Scientist: The target is the flagellar brake protein YcgR from Thauera aminoaromatica: MAELSTPSPASPAPLDGGRGDELEKFTLRGARQILQLLQDLITHRGLITAHTGGGHSFMTAVLKVDEERGRVVLDPSPDPQANRRALAAPRLTCVTQLDGIRIQFPLVGLGEGQDKGRPALFAPLPAEMLRLQRREFYRLQVPLAHELSCLLKAEDLARKPVEVSARVIDIGAGGVAVVVPTGAAEFVIGGTLPACRLALPDGEPIELDLEVRNLNRQTQRNGTEQLRVGLRFAALPRAADTRIQRYIFKTERALNAKARGGL

The starting nanobody, numbered sequentially along its chain, is: DVQLVESGGGLVQAGGSLRLSCAASGFTFSSWAMYWGRQAPGKGREWVSGISSGGGSTAYASSVKGRFTISRDNAKNTLYLQMNNLKPEDTALYYCAKQDWYSGEFPYWGQGTQVTVSS

Every structure and outcome here comes from computed predictions of the interface, not from measurement.

Should I expect W32Y with G54S to boost binding?

Colleague: Yes, a large boost is predicted, and this variant becomes the parent. The starting nanobody has no reliable placement on the target. Now S54 in CDR2 hydrogen-bonds to target E186 through its side chain, and to target R159 and E186 through its backbone. Y32 in CDR1 makes no consistent contact, but the mutations come together, so neither earns the credit alone.

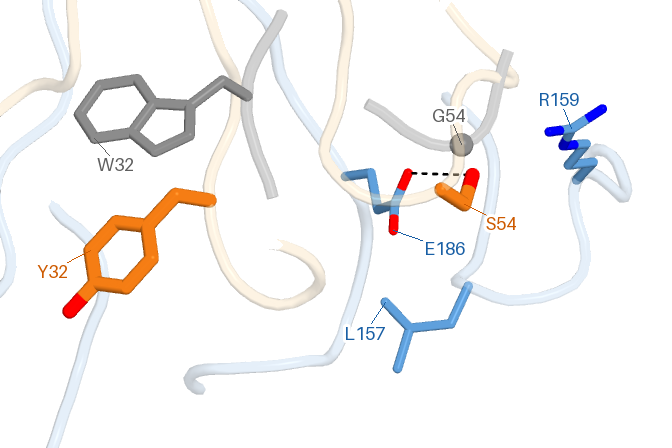
G54S and W32Y are shown with old side chains in gray, new ones in orange, and target L157, R159 and E186 in blue. Only one of the repeated predictions is pictured each time, with dashes for its possible hydrogen bonds; the text counts only contacts that most of the models share.

Scientist: Would a variant with S54G and E105T outcompete the parent?

Colleague: Yes, the prediction is that it would, and both mutations carry forward. The nanobody shifts, and the restored G54 keeps a backbone hydrogen bond to target E186, so the serine hydroxyl looks dispensable. In CDR3, E105 only grazes target H51, and T105 has no regular partner. These contacts don't explain the gain.

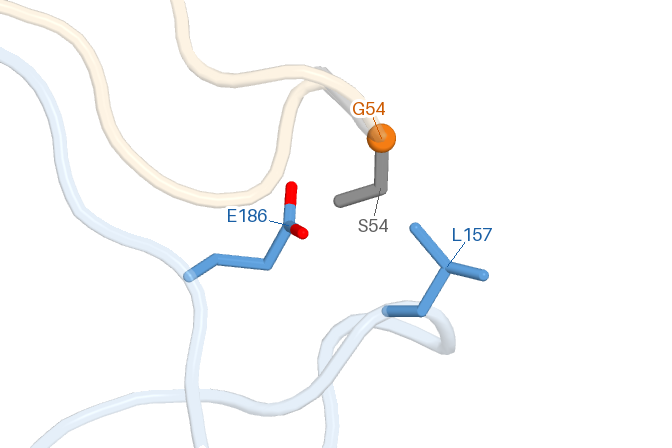
S54G is shown with target L157 and E186, the old binder overlaid on the new pose.

Scientist: Would G104S with T105E make the nanobody bind any differently?

Colleague: Yes, it is predicted to bind far more weakly, so the parent stays. Its G104 lightly touches target N216 and its T105 has no lasting contact, yet the variant cannot be placed with confidence. Glycine may allow a CDR3 shape that serine disfavors, though the returning negative charge could also matter.

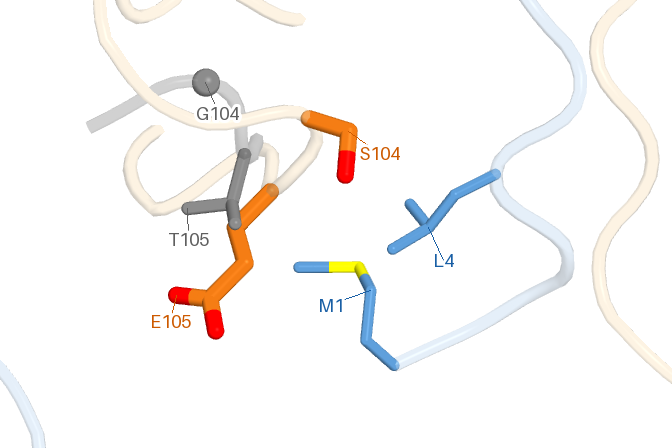
G104S and T105E are shown with target M1 and L4, the old binder overlaid on the new pose.

Scientist: How does predicted affinity change with G50T, W101Y and Y102E?

Colleague: Predicted affinity falls, and the variant is dropped. Where G50 in CDR2 just brushes target V188, T50 packs against target V188 and I189 and hydrogen-bonds to the latter's backbone. In CDR3, Y101 keeps tryptophan's contacts with target L215, R217 and L227, while position 102 remains at the fringe.

The nanobody shifts, however. Its G104 gains a backbone bond with target L215, but its Y35 loses packing on target V188, and its S52 loses both packing and a hydrogen bond with target E186. Those losses may outweigh the gains.

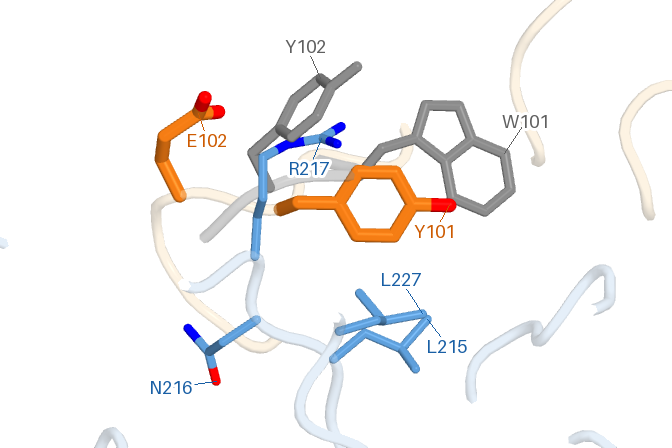
W101Y and Y102E are shown with target L215, N216, R217 and L227, the old binder overlaid on the new pose.

Scientist: Would D100T, Y102E and T105E together disrupt binding?

Colleague: Yes, modelled binding is badly disrupted, with no dependable pose left, so the parent stands. Its D100 grazes target L215, its Y102 skims target N216, R217 and E225, and its T105 has no steady partner. Such light contacts don't explain the collapse, though rearranging charges along CDR3 might change the loop's shape.

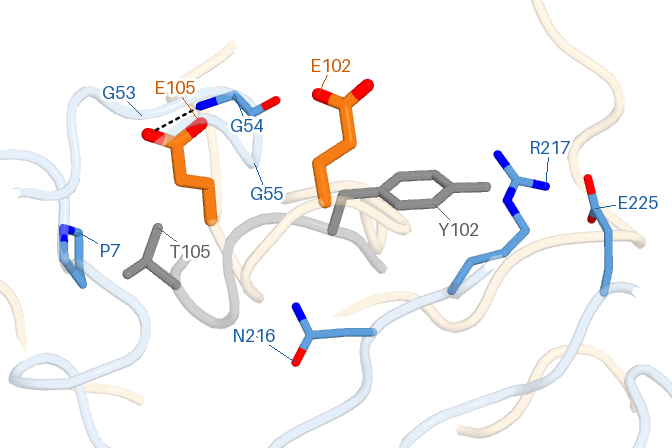
Y102E and T105E are shown with target residues including N216, R217 and E225.

Scientist: Should I expect a boost from Y35I with T58Y?

Colleague: No, expect a steep decline. The variant has no convincing placement and is set aside. The parent's Y35 lies against target V188 and I189 and hydrogen-bonds to the I189 backbone. Isoleucine is hydrophobic too, but lacks the ring and hydroxyl, which plausibly hurts. T58 in CDR2 only brushes target V188 and G191, but a bulky tyrosine there could share the blame.

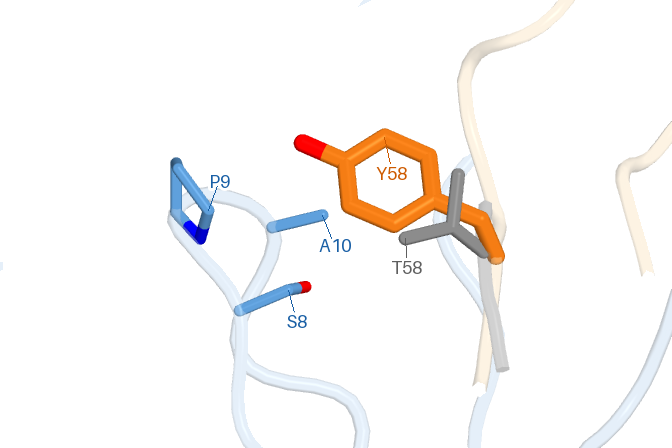
T58Y is shown with target S8, P9 and A10, the old binder overlaid on the new pose.

Scientist: Would a variant with W101Y and S103W beat the parent to the target?

Colleague: Yes, it is expected to, and it becomes the parent. Like tryptophan, Y101 packs against target L215, R217 and L227 and pairs backbones with R217, so either aromatic ring seems to suit that patch. It also adds a backbone hydrogen bond to target N216. Whereas S103 scarcely reaches target N216, W103 rests on target Q104 and L130, with a backbone bond to that glutamine.

As the pose shifts, binder S31 gains a backbone bond to target R217, and binder W109 meets target A13. The extra packing may help, but neither mutation is tested alone.

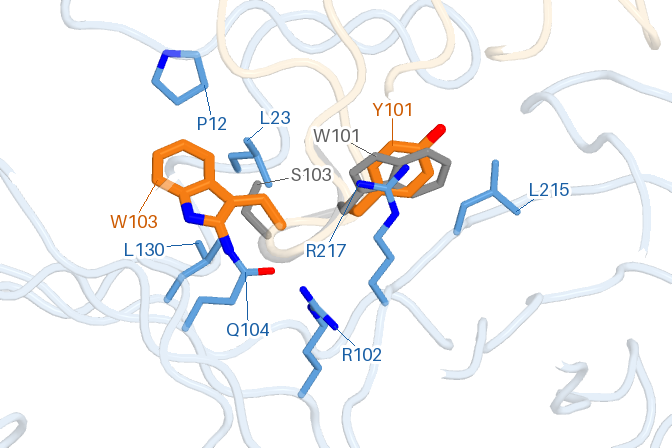
W101Y and S103W are shown with target residues including Q104, L130, L215 and R217, the old binder overlaid on the new pose.

Scientist: Would G56E alone leave the nanobody binding any differently?

Colleague: Yes, far more weakly in the prediction, so glycine stays. The parent's G56 hydrogen-bonds through its backbone to target E186, whereas the variant has no trustworthy pose. Glutamate probably brings one negative charge too close to another, and it may also strain the glycine-rich CDR2 turn.

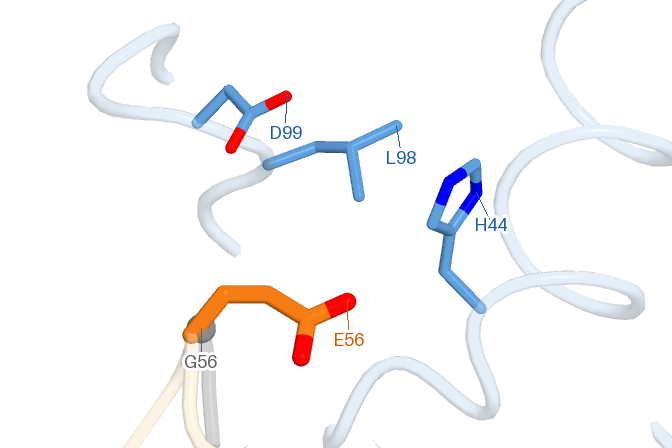
G56E is shown with target H44, L98 and D99, the old binder overlaid on the new pose.

Scientist: Describe what Y102E with T105Q does to predicted affinity.

Colleague: Predicted affinity holds about steady, and the parent is kept. Its Y102 packs against target H51 and T93, with backbone bonds to target R102 and Q104. In a shifted pose, E102 instead has a backbone bond to target N216. Position 105 goes from grazing target L23 to hydrogen-bonding with target R134, perhaps offsetting the lost packing.

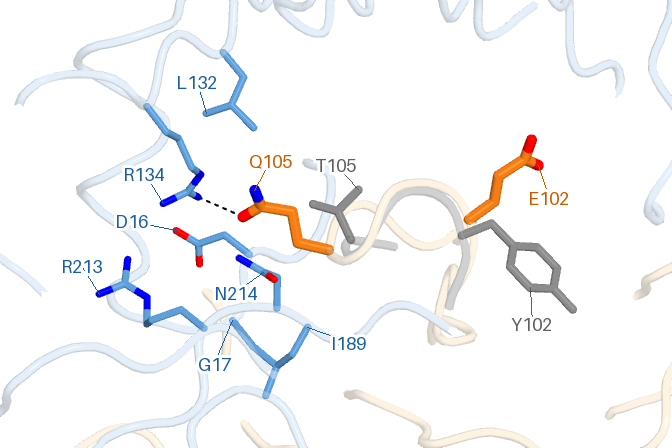
Y102E and T105Q are shown with target residues including R134, R213 and N214, the old binder overlaid on the new pose.

Scientist: Would D100T with Y102E disrupt binding?

Colleague: Yes, severe disruption is predicted, and neither mutation is kept. D100's light touch on target L215 disappears, as do Y102's contacts. The nanobody moves, its F106 leaving target L15 and I189 and its W109 leaving target A13. Since Y102E is tolerated alongside T105Q, and both variants with D100T fare badly, the aspartate may support CDR3's shape. No variant isolates it, though.

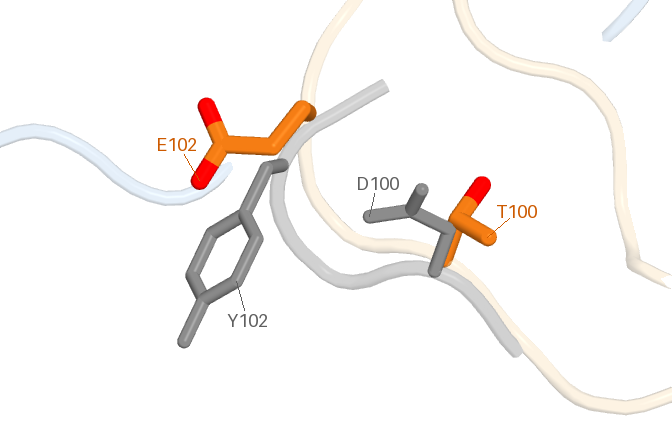
Y102E and D100T are shown with the old binder overlaid on the new pose and no target residue near enough to draw.

Scientist: Should I expect S31E with P107N to boost binding?

Colleague: Yes, a boost is predicted, and this is the new parent. In CDR1, S31's backbone bond to target R217 gives way to a glancing contact from E31. Their opposite charges might attract, but no salt bridge appears. N107 in CDR3 packs against target A10, where proline lay against target P12.

Elsewhere, binder Q99 gains a hydrogen bond to the backbone of target L215, while binder F106 and W109 lose packing on target L15 and A13, respectively. This mixed exchange offers no single clear cause.

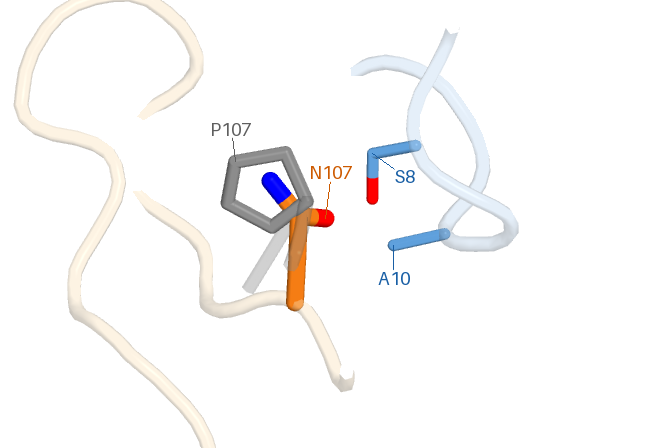
P107N is shown with target S8 and A10, the old binder overlaid on the new pose.

Scientist: Would a variant with T58E, W103S and N107S outcompete the parent?

Colleague: Plausibly not; they look evenly matched in the prediction, so the parent remains. Position 58 only skims target V188 either way. W103 by now merely grazes target N216, and S103 makes a backbone bond to target R102. S107 trades packing on target A10 for a hydrogen bond to target S11.

The pose shifts, adding contacts with target S8 and L15, but binder G56 and S57 lose their hold on target E186, and binder Y101 stops packing against target R217. The changes may simply cancel.

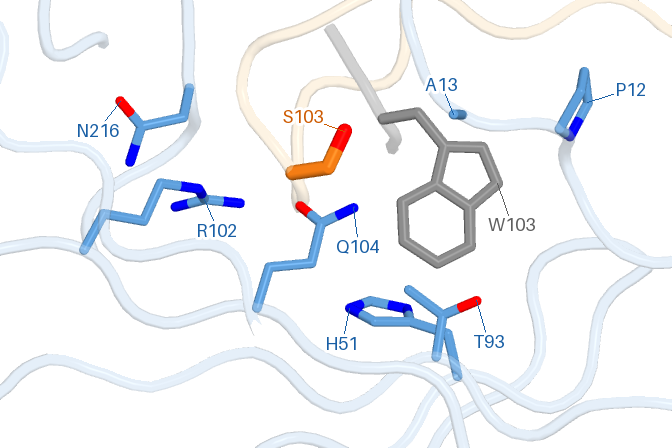
W103S is shown with target residues including H51, R102, Q104 and N216.

Scientist: Would T58E by itself make any difference to binding?

Colleague: No, essentially none is predicted, so threonine stays. T58 hardly reaches target R159 and V188, whereas E58 forms a salt bridge with that arginine. Binder R45, W47 and F106 also pick up contacts at target G18 or R19. A salt bridge need not pay off, perhaps because both charges must give up some surrounding water to form it.

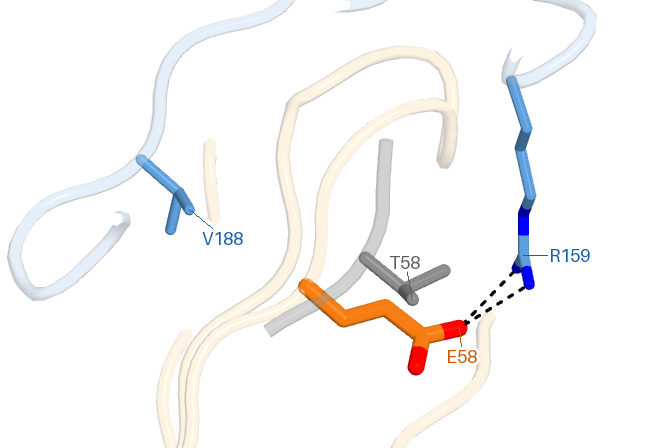
T58E is shown with target R159 and V188.

Scientist: What happens to predicted affinity with E31S, Y102L and N107P?

Colleague: Predicted affinity falls, leaving the parent in place. S31 regains its backbone bond to target R217. L102 keeps tyrosine's contacts with target H51 and N216 and adds packing on target V95, and binder L102 and W103 both gain backbone bonds to target R102. P107 loses the packing on target A10. The added contacts don't account for a decline, but undoing the favorable pair at 31 and 107 might, so leucine cannot be judged separately.

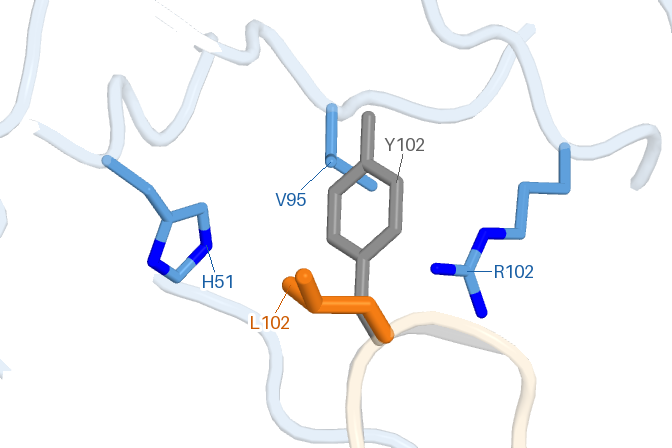
Y102L is shown with target H51, V95 and R102, the old binder overlaid on the new pose.

Scientist: Would G55W disrupt binding?

Colleague: No, modelled binding looks undisturbed, though with no clear gain it isn't carried forward. G55 makes backbone bonds to target R159 and E186. W55 keeps the bond to E186 and packs against R159 instead. Binder S57 gains packing on target F187 and V188, and binder R45 bonds to target S11. There seems to be room here for a ring to lie along the arginine.

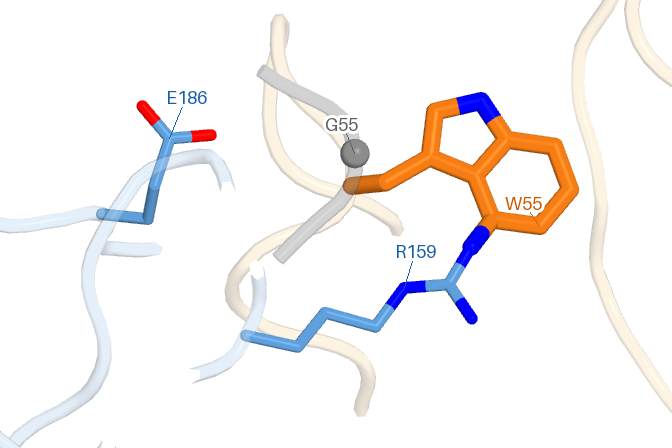
G55W is shown with target R159 and E186.

Scientist: Should I expect a boost from E31S, Y102H and N107P?

Colleague: No, expect a slight decline, so the parent stays. In a shifted pose, S31 again makes its backbone bond to target R217. H102 keeps the backbone bond to target N216 but loses the packing on target H51, which P107 takes up in place of target A10. Both variants reverting 31 and 107 lose ground, which fits that pair being useful, although both also change 102.

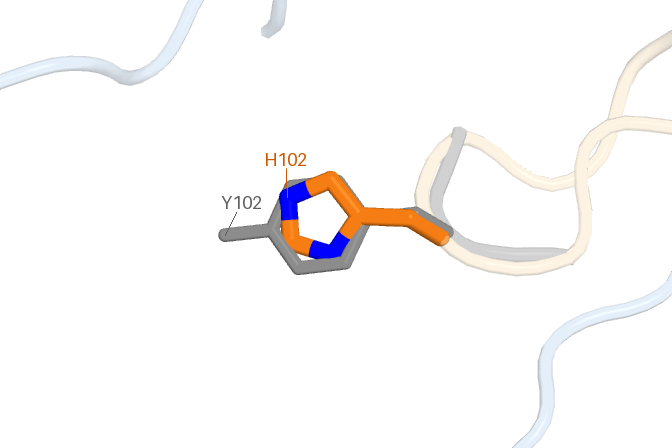
Y102H is shown with the old binder overlaid on the new pose and no target residue near enough to draw.

Scientist: Which design comes out best overall?

Colleague: The one carrying S31E, W32Y, W101Y, S103W, E105T and P107N. It has a confidently modelled interface and is predicted to bind far better than the start: DVQLVESGGGLVQAGGSLRLSCAASGFTFSEYAMYWGRQAPGKGREWVSGISSGGGSTAYASSVKGRFTISRDNAKNTLYLQMNNLKPEDTALYYCAKQDYYWGTFNYWGQGTQVTVSS

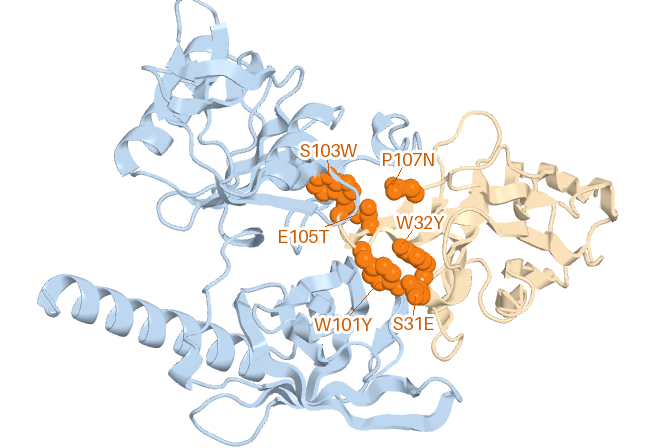
The final complex is shown with the target in pale blue, the binder in pale orange, and side chains that differ from the start as orange spheres.

Scientist: So what does this target want from a binder?

Colleague: The predictions favor a CDR2 turn that holds target E186 through the hydroxyl of S52, the backbone of residues 54 to 56, and packing from S57. Alongside it, the target's V188 to G190 stretch takes hydrophobic packing from binder Y35, W47, A59 and F106, with Y35 adding a hydrogen bond.

In CDR3, they favor an aromatic ring at 101 against target L215, R217 and L227. The target strand from L215 to R217 also takes hydrogen bonds from binder Q99 and the backbones of Y101, Y102 and G104. Binder Y102, N107 and W109 add packing on target H51, A10 and S8, respectively, though these contacts vary between poses. E31 and N107 are favored as a pair.

The clearest thing to avoid is glutamate at binder position 56, beside target E186. Replacing binder Y35, D100 or G104 also looks risky, though that evidence comes from combined mutations. Reaching for target R159 with a salt bridge or a large ring brings no predicted gain, so preserving the existing backbone bonds and aromatic packing looks more valuable than adding contacts there.